Side-chain changes in a minibinder against an actinomycete phosphoribosyltransferase family protein

The starting design was a 69-residue helical minibinder that lay against a phosphoribosyltransferase family protein from Actinomycetes. All structures and binding outcomes described here were computed, and none was measured.

Target sequence: MSVSNGEALALDLTWAGFGSCLRAMAARITADGRPSVVVGVLRGGMVPAVALAHQLGVRDVRAIGIEHTRDEGTDAEKYPEPRVLDPASLGVFTPGADVLVVDDVAGSGASLAVACSLLPDTVARVRRAVVVVNTVNWAKANAGEPQQHCHYIGATCAGWVRFPWEVR

Starting design: SPPPFDYESEEDQENLIGFAELLSNIKYSPDLRAVGEEVLGHMRRLGYDGEDEALFINAIVEYGEKFQQ

Modelled complex:
């Protein structure tokens, strides 16, 4: 039972804090070039994806379902690697597209990596944005720093994060 | 261009959440045009103009039609 030690709330993100993260991320994204498509990783990534698209002036917003189910002993979980839910739903990309993939939290970063792997070779550039990195979970899964996988990080925390739309 | 999102406005918060929820469920929608019109309502409250609204609606419809085929 590890809930009391590793899963304590480490960041209670307010709407104002969320807004500050997104404004800073959008400024950096714009400085590197405005993307032509924003893709949110379902389900948690959709609020950040829409908010970033709004701030960036990007009208092409899409979603991709990535299910991350671990096989931890008995047959309770069937997908030890992230599973793509309906990969055809990403649709067709204009050759030369510049795609930003967005998630709410990166623990291992696997969902972002899988989402990026589904993009066709005709896409000219793929960038990854995440509102919060859970550094405890990142360190368990990765030897490298989060910045090596994610170009735009809003904040980091050493544990559980609660987003403002979860408390309303 | 649309006005900046006001992250402390309850109306803007609800519009953002509603828009994200509609996009999250688009593949299960029986009526993509109804989804588009609800999105349009959220966009108008956020200050988007008709040109921006049309582009968003067309993108959502094209996305959903591809998925539902």
């Amino acid at each position: 039972m590890s809930v009391s030690n590793g899963e304590a709330l480490a960041l209670d993100l307010t709407w104002a804090g969320f807004g500050s993260c997104l404004r800073a991320m959008a400024a950096r994204i714009t400085a590197d070039g405005r993307p032509s498509v924003v893709v949110g990783v379902l389900r948690g990534g959709m609020v950040p994806a829409v908010a970033l698209a709004h701030q960036l002036g990007v009208r092409d917003v899409r979603a991709i379902g990535i299910e991350h189910t671990r096989d931890e002993g008995t047959d309770a979980e069937k997908y030890p690697e992230p599973r793509v839910l309906d990969p055809a739903s990403l649709g067709v990309f204009t050759p030369g597209a510049d795609v930003l993939v967005v998630d709410d939290v990166a623990g291992s970063g696997a969902s972002l990596a899988v989402a990026c792997s589904l993009l066709p070779d005709t896409v000219a550039r793929v960038r990854r944005a995440v509102v919060v990195v859970n550094t405890v979970n990142w360190a368990k899964a990765n030897a490298g720093e989060p910045q090596q996988h994610c170009h735009y990080i809003g904040a980091t925390c050493a544990g559980w994060v609660r987003f403002p739309w979860e408390v309303r | 261009s649309p006005p900046p999102f006001d992250y402390e406005s309850e109306e803007d918060q609800e519009n953002l959440i509603g828009f994200a929820e509609l996009l999250s469920n688009i593949k299960y929608s029986p009526d993509l045009r109804a989804v588009g019109e609800e999105v349009l309502g959220h966009m108008r409250r956020l200050g988007y103009d008709g040109e921006d609204e049309a582009l968003f609606i067309n993108a959502i419809v094209e996305y959903g039609e591809k998925f539902q085929q």

The binder's first helix laid L16, F19, A20 and L23 across a nonpolar target surface that included W15, M46, V47 and V50, while its Q13 made a hydrogen bond to W15. From the preceding loop, Y7 rested among target W15, F18 and L22. Farther along the binder, Y48 met target H54, D52 formed a salt bridge with target R59, and the third helix reached target R62 and S89. This was the first working design, the best sequence so far, from which each mutant was made and against which it was judged.

The first mutant combined Q13W and F56D and was predicted to bind more weakly. It gave up the glutamine bonded to target W15 and put a carboxylate in place of a third-helix ring that lay against target R59. No reliable pose emerged, so there was no evidence that the aspartate paired with that arginine, and neither change could be blamed alone.

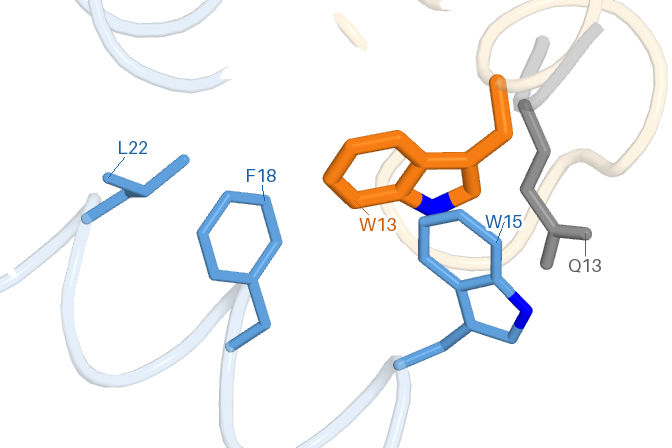
Q13W near target W15, F18 and L22, with the old side chain in gray, the new one in orange and target residues in blue. In every panel, a dashed line is a polar contact in that particular model; only those that persist from model to model count as bonds in the text.

Q13M alone also weakened predicted binding, and the mutant could not be placed on the target with confidence. Methionine is about as long as glutamine but lacks its amide, which suggested that the hydrogen bond to target W15 helped hold the starting arrangement.

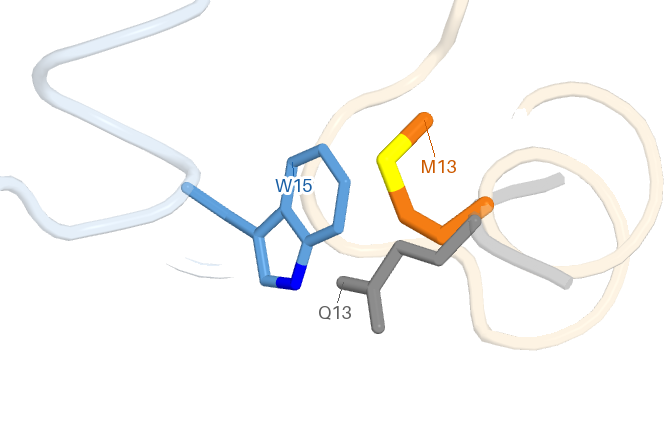
Q13M beside target W15.

With S24T, in the first helix, predicted binding was about the same. The serine had only grazed target L42, R43 and M46, whereas threonine, with its extra methyl group, settled against L42 and R43. Binder K27 also gained a salt bridge to target D86. These additions brought no clear benefit, and the change was not kept.

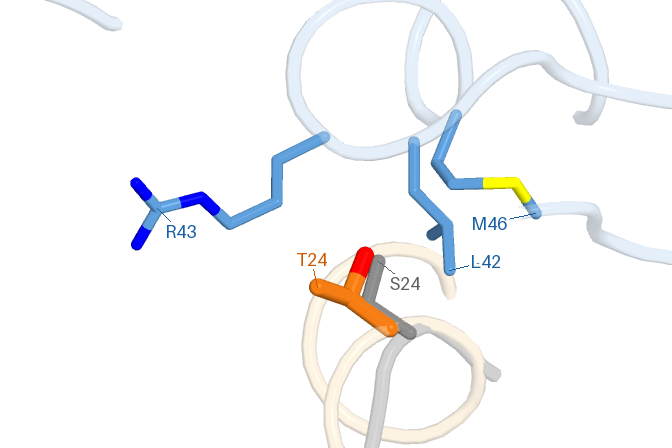
S24T with target L42, R43 and M46.

Y7F made little difference to predicted binding. Removing the hydroxyl ended the hydrogen bond and contact with target Q55, but the ring still lay against target W15, F18, G19, L22 and A51. The hydroxyl therefore appeared dispensable.

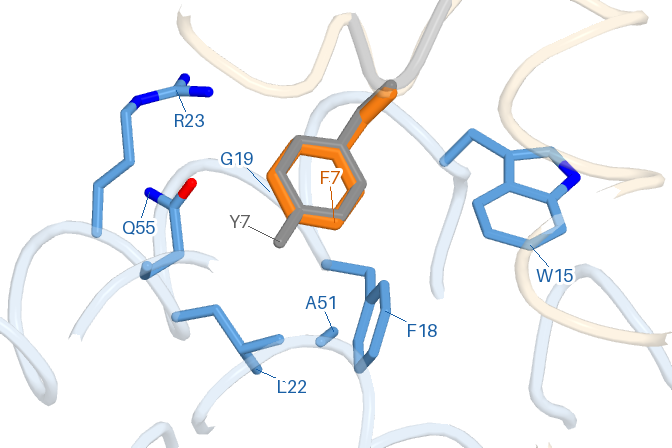
Y7F among target W15, F18, L22 and Q55.

The mutant K66H was predicted to bind about as tightly as the working design. Near the end of the third helix, lysine had touched target G91, and histidine touched neighboring A88 and S89 instead, apparently an even exchange.

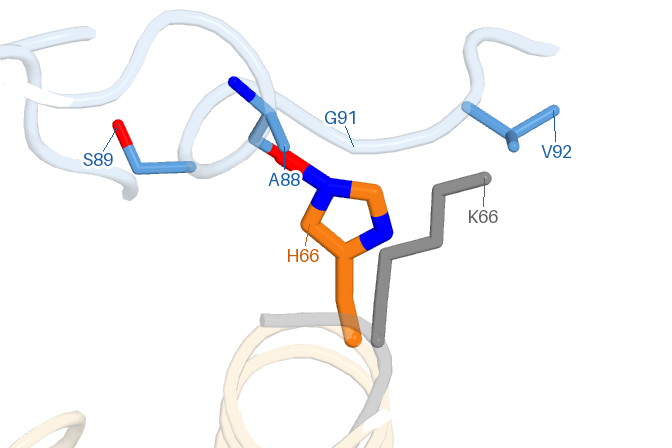
K66H near target A88, S89 and G91.

P4H, in the binder's opening loop, left predicted binding essentially unchanged. Proline and histidine both merely brushed target H54. The binder shifted, losing the bond from its P3 backbone to H54 and the salt bridge from its D52 to target R59, so neither seemed essential.

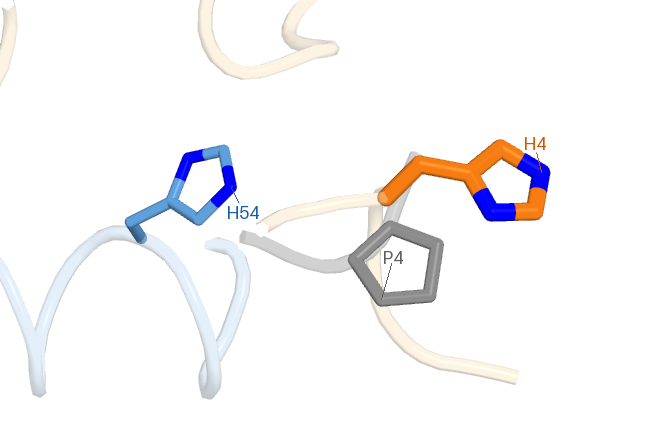
P4H beside target H54.

Predicted binding also held level with E8L. The loop glutamate had scarcely reached target A16, while leucine lay against target W15 and F18. Aromatic rings are suitable partners for leucine, but the binder adopted a different pose, so this contact was not simply an addition to the old interface.

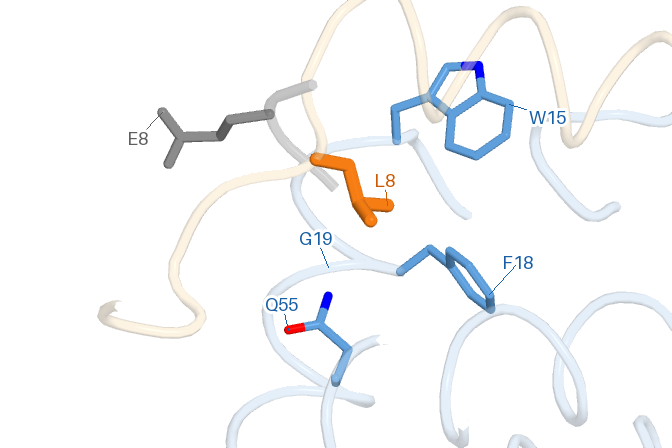
E8L near target W15 and F18, with the old binder laid onto the new pose.

K66L had no appreciable effect on predicted binding. Leucine touched target G91 as lysine had, and binder K27 gained a salt bridge with target D86. Together with K66H, this implied that position 66 did not need a positive charge.

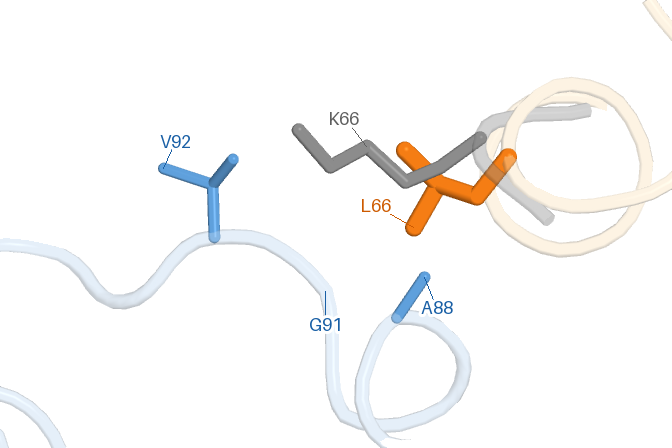
K66L near target A88, G91 and V92.

A mutant carrying P3H and Y48K was predicted to bind much as before. Position 3 kept its hydrogen bond to target H54, which used the binder's backbone. Lysine at 48 lost the tyrosine's packing and hydrogen bond with H54 and found no lasting partner, and in the shifted pose binder D52 parted from target R59. The contacts did not explain why these losses cost so little.

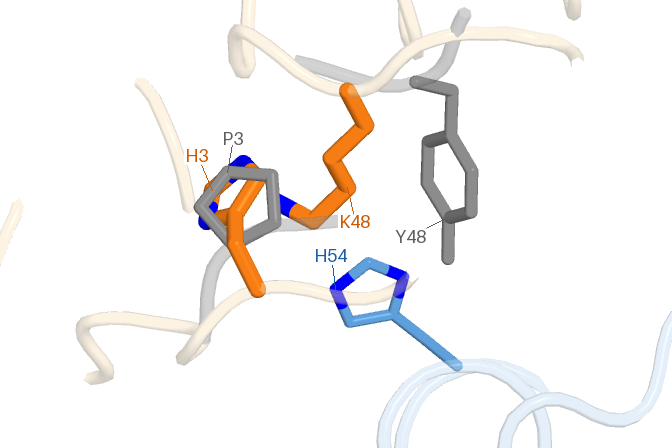
Y48K and P3H around target H54.

Q13V was predicted to bind more weakly and gave no dependable pose. Valine cannot make the glutamine's side-chain hydrogen bond to target W15, and its branching close to the backbone is unfavorable in a helix. Since methionine suits helices and had also lost ground, the missing bond was the simpler shared explanation.

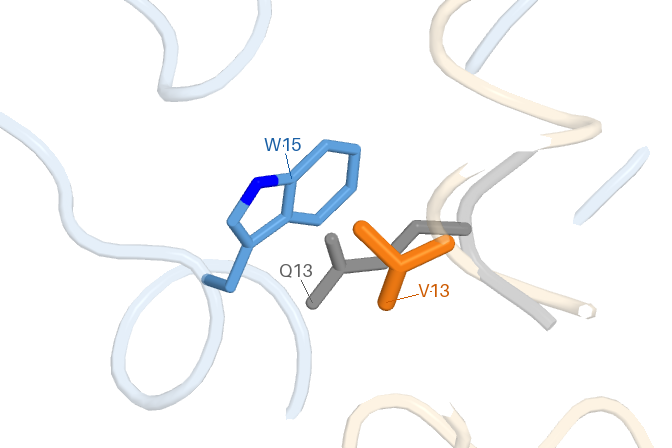
Q13V next to target W15.

Pairing E14D with F67Y left predicted binding where it was. Neither acid at position 14 held a contact with the target. The phenylalanine at 67 had rested on target D86 and S89, but the pose shifted and tyrosine made no persistent contact, suggesting that this ring had contributed little.

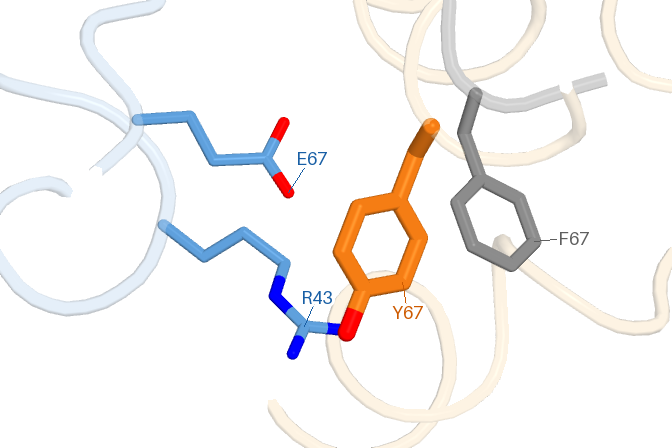
F67Y with target R43 and E67, the old binder superimposed on the new pose.

Predicted binding was weaker for L16H with L23Y. Both leucines belonged to the first helix's nonpolar face, L16 against target W15, V47, V50 and A51, and L23 against target M46 and V61. More polar, rigid rings probably fitted that surface poorly, although the mutant had no trustworthy pose and the two effects could not be separated.

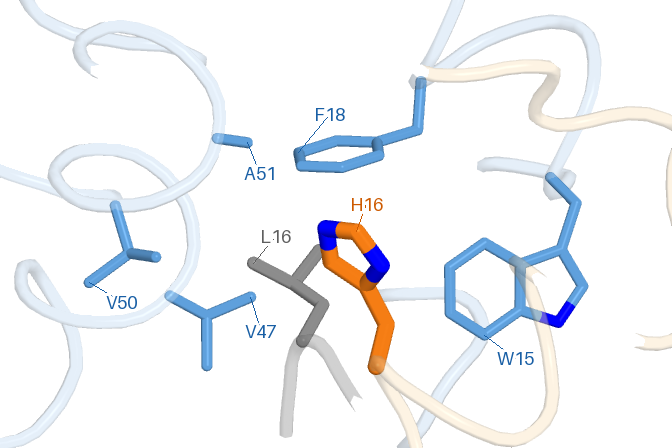
L16H among target W15, V47, V50 and A51.

L16R with D52E likewise gave weaker predicted binding and an uncertain placement. D52E preserved the charge that had paired with target R59, whereas L16R brought a charge to the nonpolar patch around target V47. Burying a charge is costly, so the arginine was the likelier cause, though it was not tested alone.

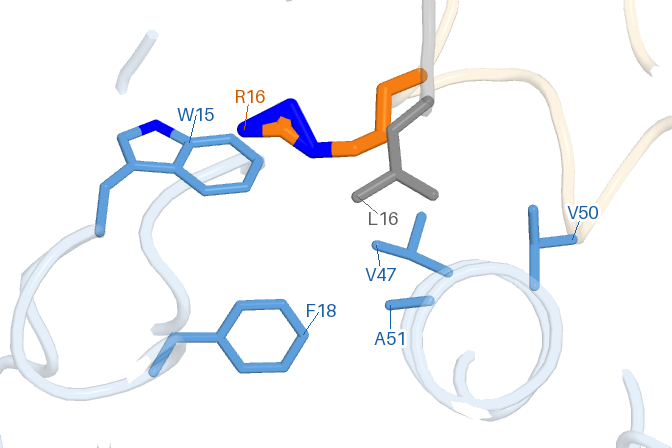
L16R among target W15, V47, V50 and A51, with the mutant laid onto the earlier design's pose.

The mutant combining F19I and F67L was predicted to bind far more tightly. Phenylalanine at 19 had touched target V50, and isoleucine reached both V47 and V50. At 67, leucine left target D86 and S89 and only skimmed L85. The binder shifted, bringing its A20 against target W165 and its L23 against target L42 and R43. Meanwhile, target W15 lost its contact with binder Y7 and its hydrogen bond with Q13, and binder L16 left target V50.

The smaller side chains may have let the helices settle more snugly, but neither change could be credited alone. This mutant replaced the starting sequence as the working design.

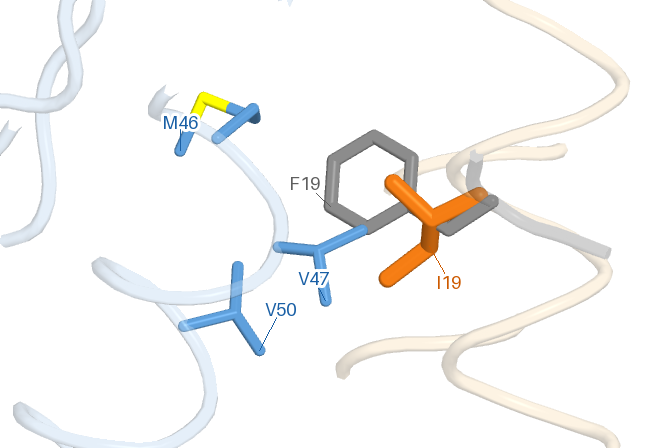
F19I near target M46, V47 and V50, with the old binder overlaid on the new pose.

On this background, F56L produced no real change in predicted binding. The phenylalanine now lay against target M46, R62 and A63, and leucine retained M46 and R62. Binder Y7 gained contact with target Q55, while binder I60 lost target L42. A smaller nonpolar residue seemed adequate, but F56 was retained.

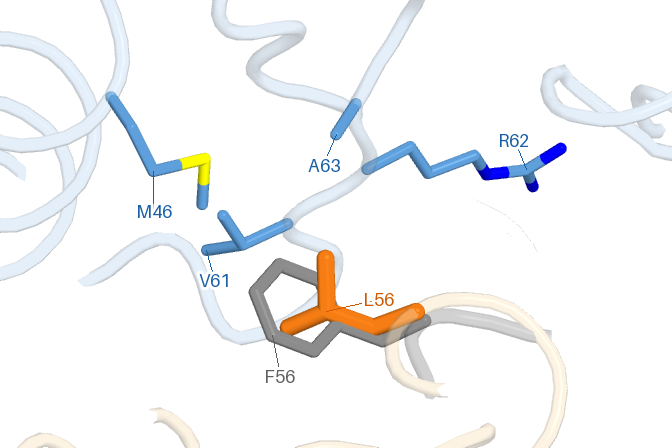
F56L with target M46, R62 and A63.

Q13Y together with F56W made predicted binding much weaker. Tyrosine kept the contact with target W15 and added a hydrogen bond to it, and tryptophan lay against target M46, V61 and A63, bonding to the V61 backbone. Elsewhere, binder I17 lost target W165, binder L55 moved from target R62 to S89, and binder L16 gained target A51. The contacts did not account for so large a decline, though the added bulk may have strained the fit.

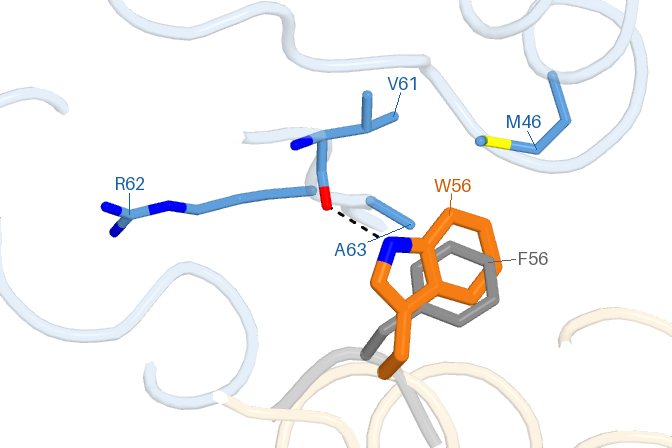
F56W with target M46, V61 and A63.

With Q13V and E21R, predicted binding stayed about level. Valine touched target W15 as glutamine did, while arginine at 21 gave up a salt bridge to target R168 and found no replacement. Binder D49 and E51 also lost polar links to target R59. Q13V had been harmful in the starting design, but here the glutamine had no hydrogen bond to lose. That may explain the tolerance, although compensation by E21R could not be excluded.

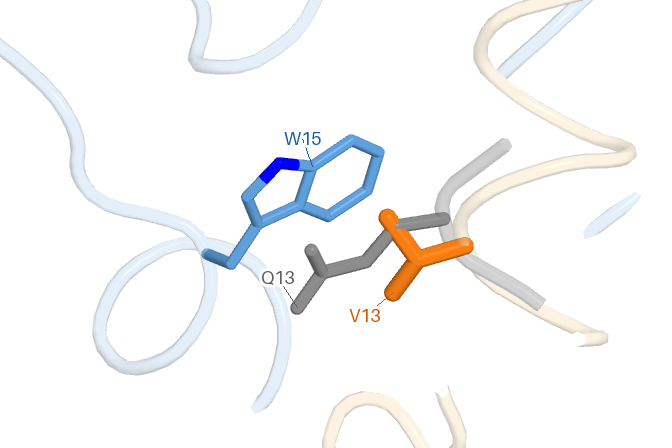
Q13V against target W15.

G50V, in the loop before the third helix, was predicted to bind more tightly. Glycine had hardly met target R59, whereas valine supplied a nonpolar side chain that rested on V61 in a target strand. Binder Y48 gained contacts with target A53 and H54, and binder F5 with target A51, although binder M43 left V61 and D49 lost a salt bridge to R59. Valine may have both filled a gap and steadied a flexible loop. The change was carried into the working design.

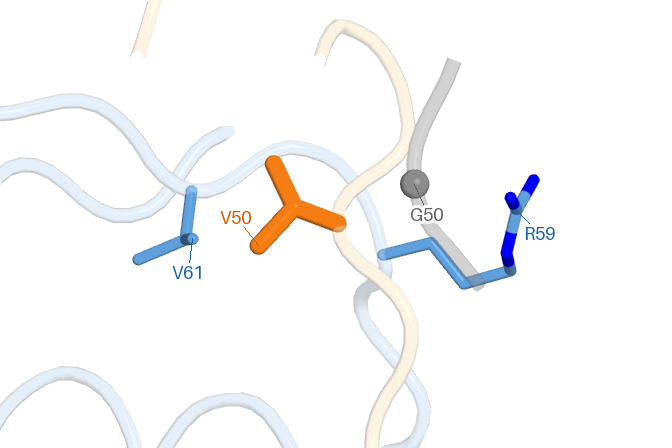
G50V near target R59 and V61.

Combining E8R with L67F weakened predicted binding. The old residues had made only glancing contacts, E8 with target A16 and L67 with target E67 and L85, and neither replacement held on to the target. A close approach of like charges, binder E51 and target D60, even disappeared, so the contacts offered no clear explanation. The result was consistent with a preference for leucine at 67, but did not isolate it, and neither change was kept.

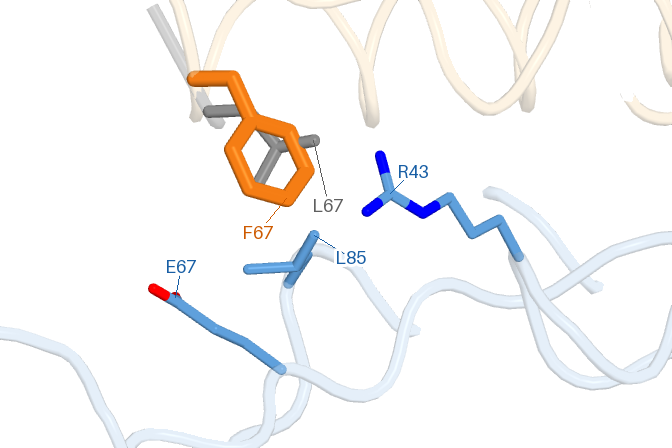
L67F with target R43, E67 and L85.

The best design overall carried F19I, G50V and F67L. Its interface was modelled with confidence, and it was predicted to bind far more tightly than the starting design.

Final design: SPPPFDYESEEDQENLIGIAELLSNIKYSPDLRAVGEEVLGHMRRLGYDVEDEALFINAIVEYGEKLQQ

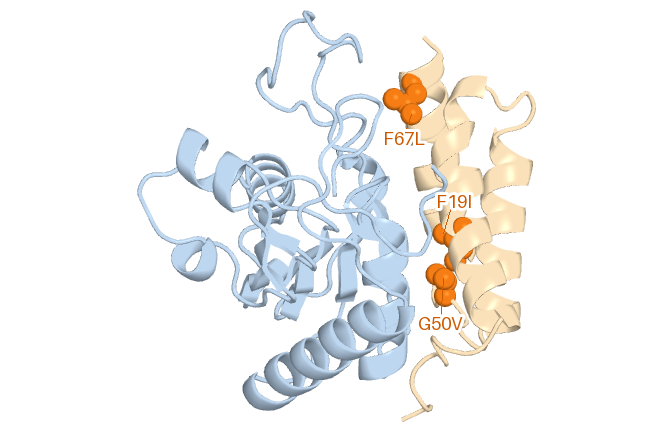
The final complex, with the target in pale blue, the binder in pale orange and the side chains that differ from the start as orange spheres.

For this target, the predictions favored a first helix with an aliphatic face, in which L16, I17, I19, A20 and L23 covered target W15, L42, M46, V47 and W165. An aromatic ring at binder position 7 flanked that face, with or without a hydroxyl. In the loop before the third helix, they favored valine over glycine at 50, against target V61, with binder Y48 and E51 nearby engaging target R59. The third helix supplied phenylalanine or leucine at 56 against target M46, and Y63 against target L42 and R43. Position 66 was tolerant, and leucine at 67 was favored in company with I19.

The predictions argued for keeping glutamine at 13, especially where it bonded to target W15. On the evidence of paired changes, they also argued against polar or charged residues at 16 and against enlarging 13 and 56 together. Extra hydrogen bonds and salt bridges were a poor guide, and stronger predicted binding came with compact nonpolar side chains that suited the target's nonpolar surface.